The target is a restriction endonuclease from Bdellovibrionota.

Target sequence: MDKMMMYSGTYEDIIQTLASWIILDLTTLLKKVDYNYSHQAFAKRVKKLEDFGYLASVYFQNYRKYLFLTEKGLAEAGLNNAWGVNKEIIHHDIITVNVFQYLLKLPQVKEGRIYLDLAGADRRPDCALTMQPNFWEGKELAIEVEITQKSYDRVENKFRDYMNKDSPYSKVLYIIQKTPVFEAYKRSIERVDFHVDAMKNRRCQDNIILLLAPEIKNRQFDLMDSPAFFEGRITTLRSIFHQ

Starting minibinder: MSEKKKEIREFLEELKKTFGLSSETLLRAFKRVREEAKGNEKQAFAKIHFQLMRNADDDKKALKKGRKHRFKFKEFKEEDFEIVIEVLEEMVEE

Structure prediction before any mutation:
């Protein structure tokens, strides 16, 4: 395939869509490309791109096939290897893209960004949302997807970084898969707030939302009524977003 | 300069139509990627395109009509970033 293919045909549409969304399951990819023929015909085109080395795949969430661009596929899209999927944390990246797709559809969200492909020293969230102007004054919401528990020092330092008054994020939403991690991070919020230096940092309780969402292990989920810890109490995203 | 600004303005208006996005959204995207892309502007423009696709109001329209913008993005130089930002700031104030 050459550069001219990216402006015509299904192969170009597949590569551009995966360049845009980083990693997608086959069914979602078919829908985003708006492929008008059979699933079997689409799967053959995907298989051909895999055989030619433009795509790679992994199975996750009960044998669901997820697809992403190889270095060759990234080059075809005009991107470099820094954009690529990290195989060591690929299940986290899959869940993060699925969560991002869900969050972008919420009426309170104006737009979003993914940072998964930025390997570097920067302390960026997994993704970030710009809220609608009529919700939280259009401020920025950082999103952190937590599959496994991090050390107390690591997570509490991250909380302090986010609560720094120079942080570009007004609030942070932690989407946490496991109950023990959710409970541990509640305690970390309390520890950080107990020692907070109000001259430098905002309080975590006012600005960090912890959401317990085991359902993110599945491709389909709804987060609005999952338990959330915010402002010192258990609530829901539905209540927090006034929905 | 004036001719370049006019050309860039027309391109940005076309981007807004293709992706169904506001001038504020475009400005935010260009500013963010400009900071990430110092010394690597060719990659930055590619990243802007895919950022706009992810936020488009209509995935099908963005995919089909957005193809032509990729070639135009490849033509931009680093100094064009500053002109794009200037034009977008003017568009936001309107």
């Amino acid at each position: 395939m050459d550069k001219m293919m990216m402006y015509s045909g299904t192969y170009e549409d597949i590569i551009q869509t995966l360049a845009s969304w980083i990693i997608l399951d086959l069914t979602t990819l078919l829908k985003k490309v708006d492929y008008n023929y059979s699933h079997q015909a689409f799967a053959k085109r995907v298989k051909k791109l895999e055989d030619f080395g433009y795509l790679a795949s992994v199975y996750f969430q009960n044998y669901r096939k997820y697809l992403f661009l190889t270095e060759k596929g990234l080059a075809e899209a005009g991107l470099n290897n820094a954009w690529g999927v990290n195989k060591e944390i690929i299940h986290h990246d899959i869940i993060t893209v699925n969560v991002f797709q869900y969050l972008l559809k919420l009426p309170q969200v104006k737009e979003g960004r993914i940072y998964l492909d930025l390997a570097g020293a920067d302390r960026r969230p997994d993704c970030a949302l710009t809220m609608q102007p009529n919700f939280w004054e259009g401020k920025e919401l950082a999103i952190e997807v937590e599959i496994t528990q991090k050390s107390y020092d690591r997570v509490e330092n991250k909380f302090r970084d986010y609560m720094n008054k120079d942080s570009p994020y007004s609030k942070v939403l932690y989407i946490i898969q496991k109950t023990p991690v959710f409970e541990a991070y509640k305690r970390s919020i309390e520890r950080v707030d107990f020692h907070v230096d109000a001259m430098k940092n905002r309080r975590c309780q006012d600005n960090i939302i912890l959401l317990l969402a085991p359902e993110i292990k599945n491709r389909q989920f709804d987060l609005m009524d999952s338990p959330a810890f915010f402002e010192g109490r258990i609530t829901t995203l539905r209540s927090i977003f006034h929905q | 300069m004036s001719e370049k600004k006019k050309e860039i303005r027309e391109f940005l208006e076309e981007l807004k139509k293709t992706f169904g996005l506001s001038s504020e959204t475009l400005l935010r995207a260009f500013k963010r990627v400009r900071e990430e892309a110092k010394g690597n502007e060719k990659q930055a423009f590619a990243k802007i395109h895919f950022q706009l696709m992810r936020n488009a109001d209509d995935d099908k329209k963005a995919l089909k009509k957005g193809r032509k913008h990729r070639f135009k993005f490849k033509e931009f130089k680093e100094e064009d970033f500053e002109i794009v930002i200037e034009v977008l700031e003017e568009m936001v104030e309107e």

Every structure and outcome here comes from computational prediction and scoring of the interface, with nothing measured.

## Trial 1: F71H

We begin on the binder's helix 4, where Phe71 rests against the target's Tyr7. With F71H, the design scores about level with the parent sequence, our best design so far, which we keep. Histidine makes no lasting contact, suggesting that this ring pairing contributes little.

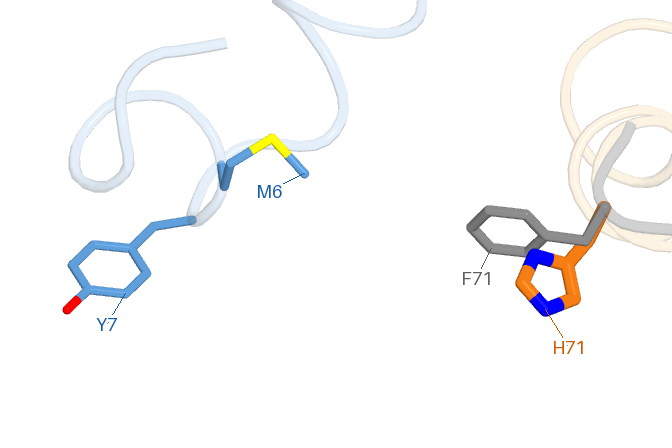
F71H near target Met6 and Tyr7, with the old side chain gray, the new one orange and target residues blue. Each close-up shows one of several predicted models, with close polar atoms joined by dashes; the discussion ignores those that don't recur across predictions.

## Trial 2: R28Y/Q51D/R54Y/R67E

Binder Arg28 and Arg67 form salt bridges with target Glu111 and Asp13, while Gln51 leans on target Arg113, and Arg54 on target Ser20, Trp21 and Ile114. Swapping all four scores far below the parent sequence. No reliable binding pose emerges. Placing glutamate beside Asp13 could cause repulsion, but we cannot separate the swaps.

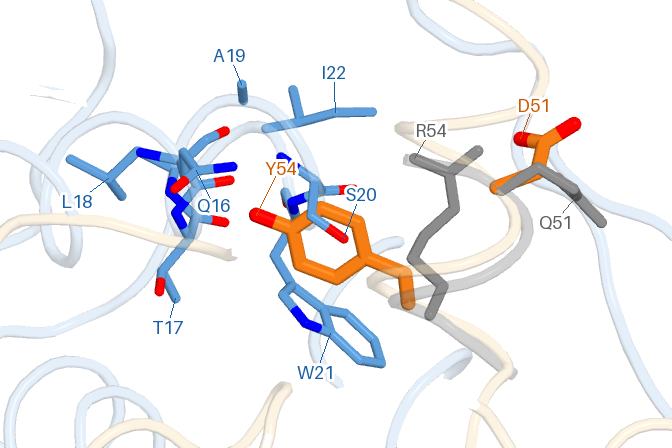
R54Y and Q51D overlaid on the parent's pose, with target residues Gln16 through Ile22.

## Trial 3: R54Y

Now take R54Y alone, on helix 3. Besides its packing, the arginine hydrogen-bonds to the backbone of target Ser20. The score is essentially unmoved, and arginine stays. Tyrosine preserves those contacts and also reaches target Phe100, so reach and hydrogen bonding may matter more here than charge.

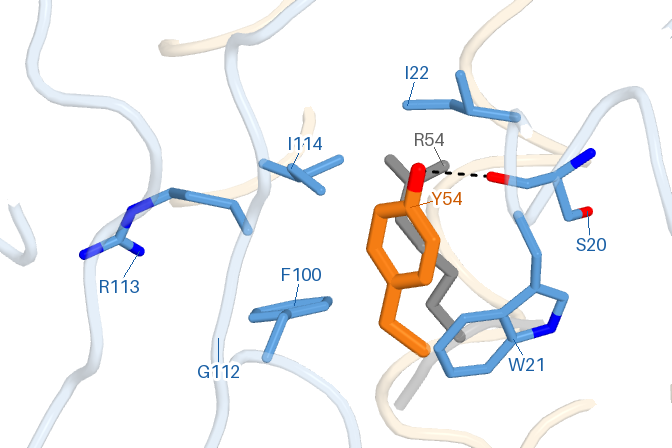
R54Y among target Ser20, Trp21, Phe100 and Ile114.

## Trial 4: R28Q

On helix 2, binder Arg28 pairs with target Glu111 but also sits near the positive Lys110. R28Q roughly ties with the parent sequence and is set aside. Glutamine holds no contact, while binder Arg32 picks up Glu111, perhaps compensating.

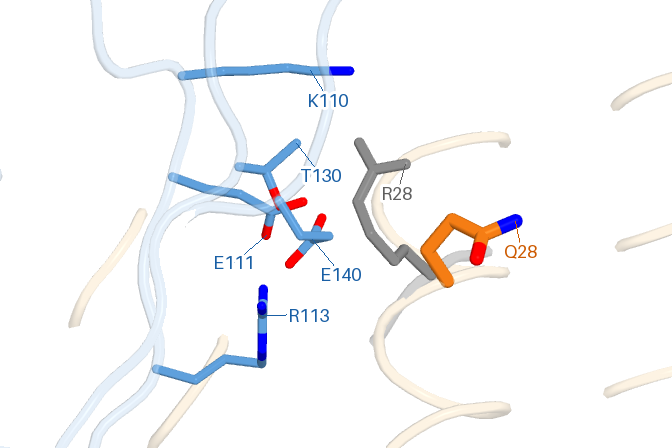
R28Q near target Lys110, Glu111 and Arg113.

## Trial 5: V33S

Binder Val33, also on helix 2, has no consistent contact with the target. V33S scores above the parent sequence and is carried forward.

Serine only grazes target Arg113. Elsewhere, binder Gln43, Lys47 and Asp57 gain contacts with target Gly78, Asp117 and Trp21, respectively, while two salt bridges and a hydrogen bond disappear. The benefit may come from a subtle repositioning of the binder.

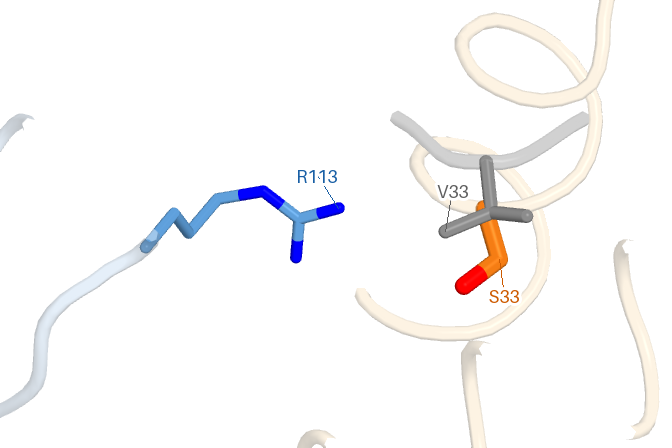
V33S beside target Arg113.

## Trial 6: H49T

His49, on the binder's helix 3, brushes target Gln16. By the score, H49T is inferior, so histidine remains. Threonine loses that touch, and binder Asp57 lets go of target Trp21 and Lys32. A short, branched side chain may offer too little reach and suit the helix less well.

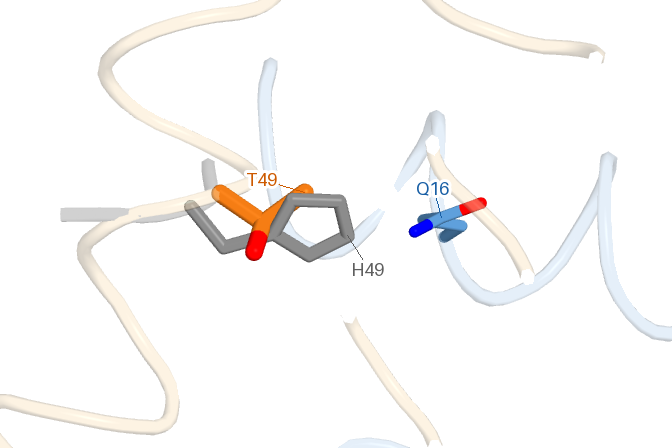
H49T near target Gln16.

## Trial 7: K60Y

Binder Lys60, on helix 4, lies against target Asp34 and hydrogen-bonds to the backbone of target Lys31. K60Y scores far below the parent sequence. The prediction finds no convincing placement for the binder, plausibly because this acidic spot needs a flexible, positive partner.

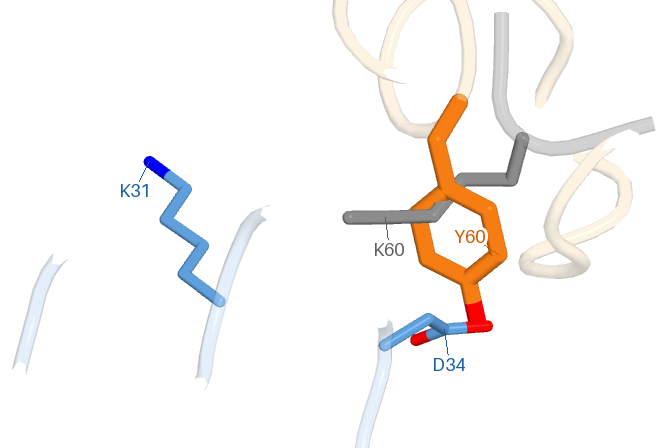
K60Y overlaid on the parent's pose, with target Lys31 and Asp34.

## Trial 8: R67V

Further along that helix, Arg67 forms a salt bridge with target Asp13 and hydrogen-bonds to the backbone of target Lys32 and Val33. R67V is inferior by a wide margin. Valine hardly reaches Asp13, and having neither charge nor a side-chain donor likely explains the drop.

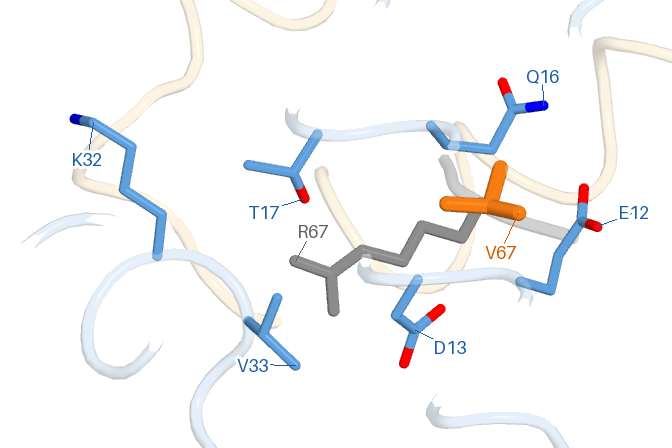
R67V with target Asp13, Lys32 and Val33.

## Trial 9: F50Y

Back on helix 3, binder Phe50 nestles among target Gln16, Ala19, Ser20 and Leu79. F50Y proves superior by the score and joins the parent sequence. Tyrosine retains that packing and adds a hydrogen bond to the backbone of target Ala77. The likely lesson is to keep a ring that fits and give it a hydroxyl where a partner waits.

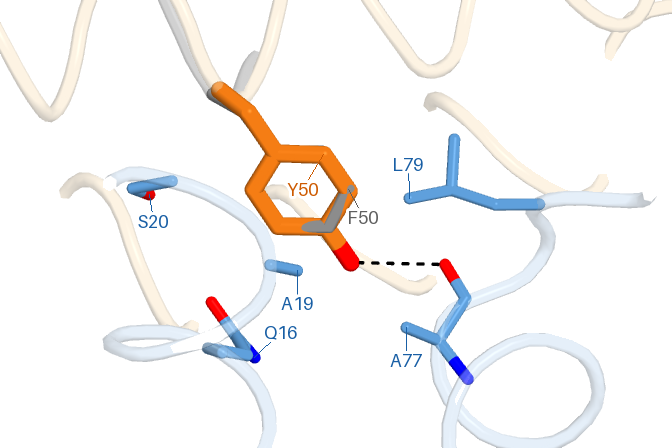
F50Y among target Gln16, Ala19, Ser20, Ala77 and Leu79.

## Trial 10: R32H

Binder Arg32, on helix 2, lies against target Arg113 despite their like charges, and forms a salt bridge with target Glu140. R32H scores below the parent sequence. Histidine still touches Arg113, but the bridge goes, as does binder Glu36's hydrogen bond to target Tyr115. Those losses apparently outweigh any relief from repulsion.

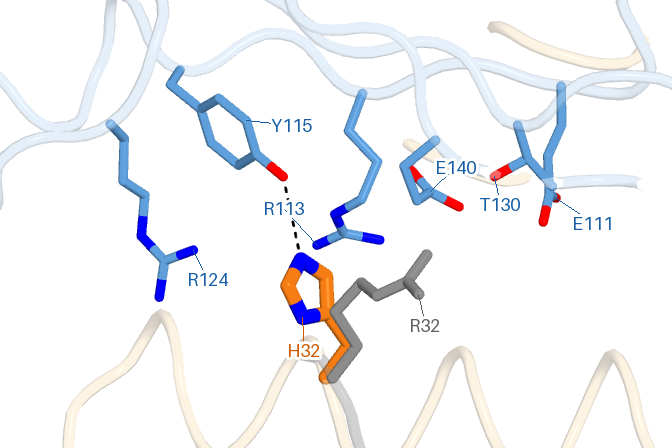
R32H near target Arg113, Tyr115 and Glu140.

## Trial 11: M53S

Met53, on the binder's helix 3, makes only glancing contact with target Gln16 and Ser20. With M53S, the design scores far below the parent sequence. Serine holds no contact, and binder Gln51 and Arg54 lose packing on target Arg113 and Ser20. Methionine's own contacts hardly explain so large a drop; it may support its neighbours.

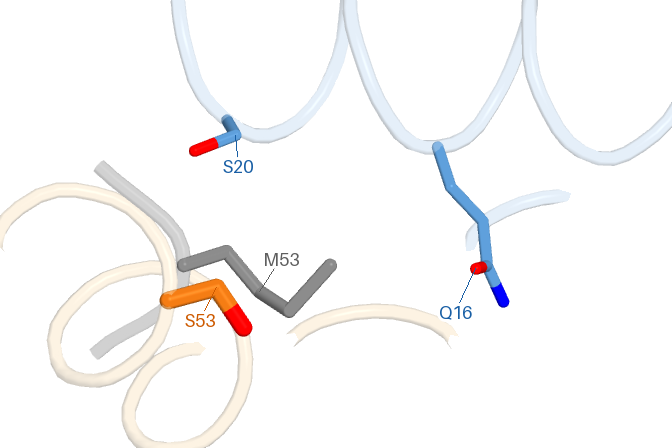
M53S near target Gln16 and Ser20.

## Trial 12: A46M

Binder Ala46, earlier in helix 3, skims target Gly78 and Leu79. A46M comes out inferior by the score, and we keep alanine. Methionine settles against Gly78, but binder Gln51, Arg54 and Arg67 each lose a contact. Despite some gains elsewhere, the extra bulk may shift the helix unfavorably in this sequence.

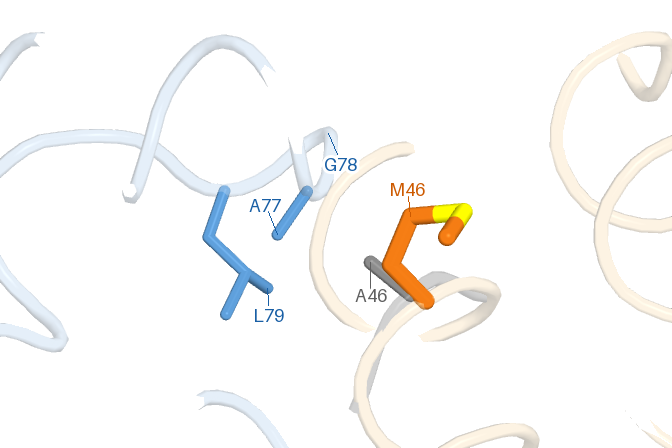
A46M beside target Ala77, Gly78 and Leu79.

## Trial 13: K38R/N55T/D57P/F71M

Binder Lys38 and Phe71 currently have no persistent contacts. Asn55, on helix 3, touches target Glu111 and hydrogen-bonds to the Gly112 backbone, while the loop residue Asp57 engages target Trp21 and Lys32. Together, the swaps score below the parent sequence.

Arg38 gains a hydrogen bond to the backbone of target Ala119, and Met71 remains free. Thr55 loses both contacts, and Pro57 keeps Trp21 but drops the Lys32 salt bridge. These polar losses are plausible causes, though neither is isolated.

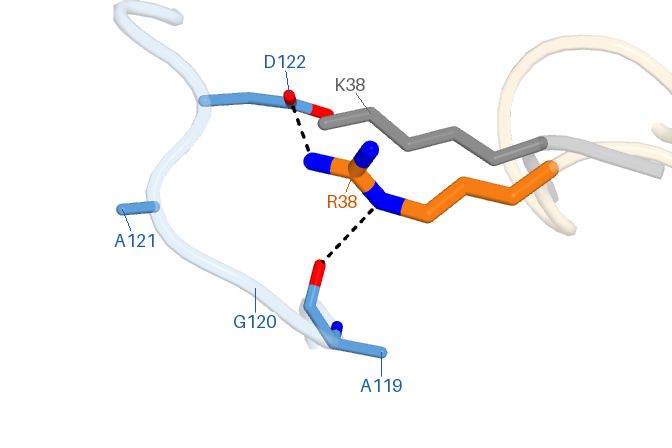
K38R near target Ala119 through Asp122.

## Trial 14: I48V/Y50L/K60I/V84A

Binder Ile48 and Val84 hold no target contacts. Tyr50 fills its site by target Ala77 and Leu79, and Lys60 now forms a salt bridge with target Asp34. This set is far inferior by the score, yielding no dependable pose. Losing the ring, the hydroxyl and the positive charge could explain it, although the other swaps might disturb the binder's fold.

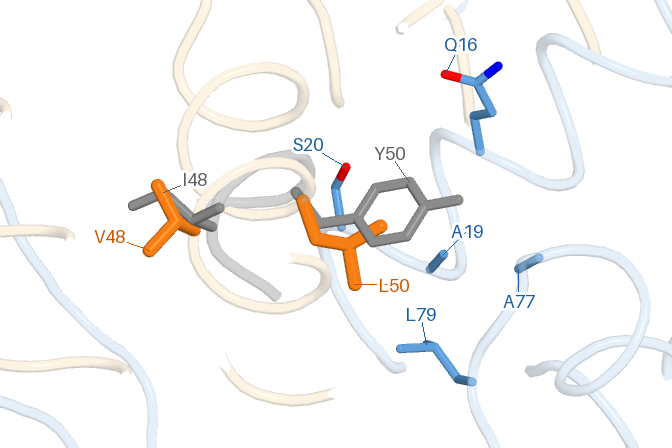
Y50L and I48V overlaid on the parent's pose, with target Gln16, Ser20, Ala77 and Leu79.

## Trial 15: A37Q/A46M/H49Y/F76L

Binder Ala37 on helix 2 and Phe76 in a loop make no regular target contact. Ala46 lightly touches target Gly78 and Leu79, and His49 does the same with target Gln16. The combination scores above the parent sequence, and all four swaps are carried forward.

Tyr49 hydrogen-bonds to Gln16, Met46 rests on Gly78, Gln37 grazes target Leu118, and Leu76 stays clear of the target. The new hydrogen bond is an appealing explanation, but no swap can claim the credit. Remember that A46M alone was inferior: either its effect depends on context or its companions outweigh it.

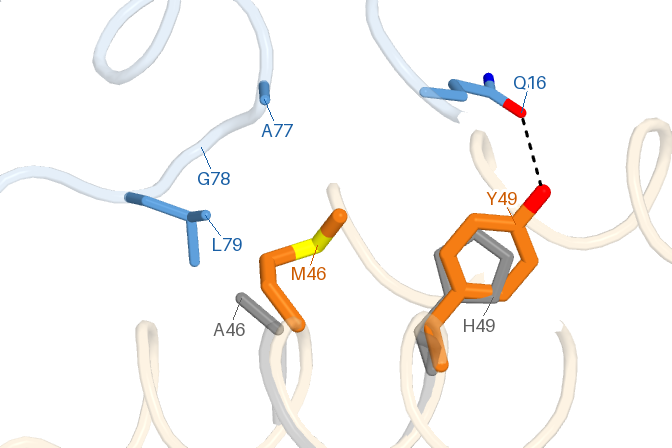
A46M and H49Y beside target Gln16, Ala77, Gly78 and Leu79.

## Trial 16: R28M/M46Q/Y50W/R70N

Binder Arg28 sits near target Lys110, Met46 covers target Gly78, and Tyr50 bonds to the backbone of target Ala77. On helix 4, Arg70 touches target Gln16, pairs with Glu12 and bonds to the Glu76 backbone. The variant scores far below the parent sequence.

Met28 makes no contact, and Gln46 only faint ones. Trp50 trades the Ala77 bond for one to Gln16, which binder Tyr49 releases. Asn70 hydrogen-bonds to Glu12 but loses the salt bridge and the backbone bond. The damage may be spread across this network.

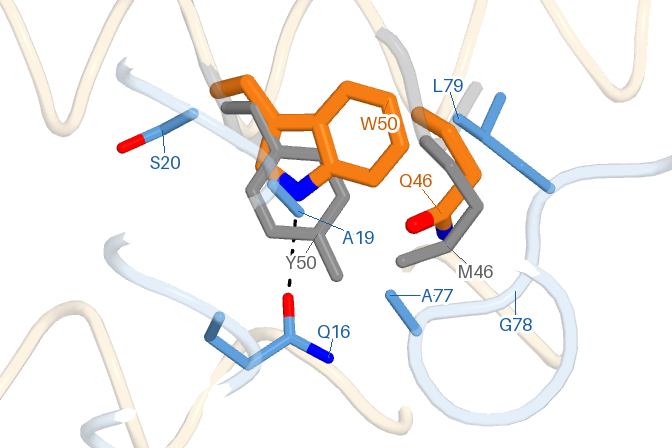
Y50W and M46Q near target Gln16, Ala77, Gly78 and Leu79.

## Trial 17: E36A/K47I/Y50N/D57G

Binder Glu36, on helix 2, contacts target Tyr115 and Leu118. Lys47, on helix 3, touches target Leu79 and pairs with Asp117. Tyr50 occupies its usual site, and Asp57 engages target Trp21 and Lys32. By the score, this combination is greatly inferior.

Asn50 contacts only target Ser20, Ile47 leans on Leu118, and Ala36 and Gly57 retain just faint touches. Removing two salt bridges and the central ring together probably strips away too much.

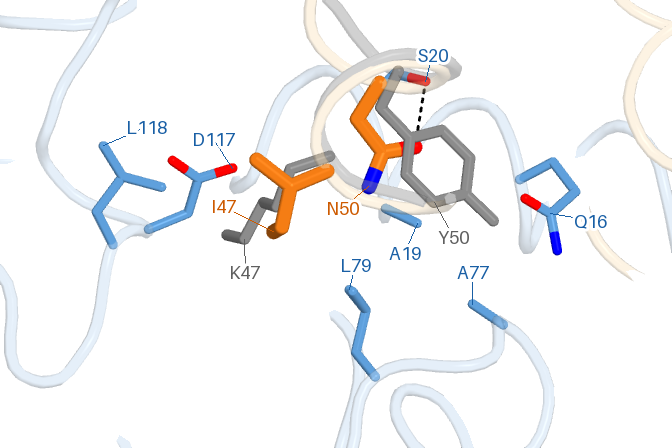
Y50N and K47I with target Ser20, Leu79, Asp117 and Leu118.

## What the target wants

The best design comes from trial 15. It carries V33S/A37Q/A46M/H49Y/F50Y/F76L and scores far above the start, with a confidently predicted interface.

Final sequence: MSEKKKEIREFLEELKKTFGLSSETLLRAFKRSREEQKGNEKQAFMKIYYQLMRNADDDKKALKKGRKHRFKFKELKEEDFEIVIEVLEEMVEE

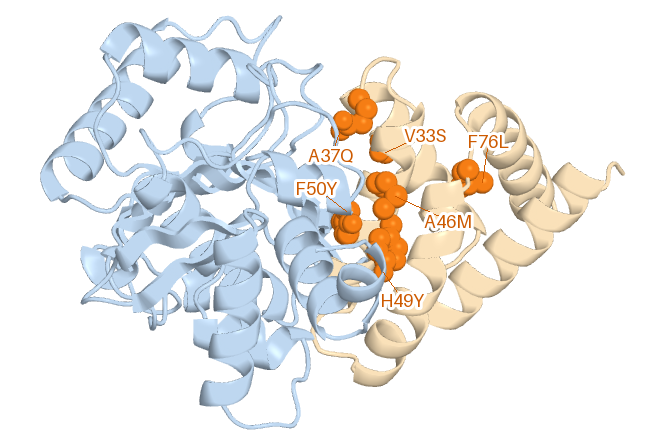
The final complex, with the target pale blue, the binder pale orange and the changed side chains as orange spheres.

The predictions favor tyrosine at binder position 50, packed among target Gln16, Ala19, Ser20 and Leu79 and bonded to the Ala77 backbone. Nearby, they favor methionine at 53 and a long, hydrogen-bonding side chain at 54, either arginine or tyrosine. Serine at 33 helps, probably indirectly, while Tyr49 and Met46 have support only as part of their group.

Around this centre, they favor matched charges, most clearly binder Lys60 facing target Asp34 and binder Arg67 facing target Asp13. Arginine is also preferred to histidine at 32. Binder Lys47, Asp57 and Arg70 pair with target Asp117, Lys32 and Glu12, though they were changed only in combinations. Positions 28 and 71 appear more tolerant.

For predicted binding, avoid neutralizing positions 60 and 67, shrinking 49 or 53, or giving up tyrosine at 50, whose replacements appeared only in far inferior combinations.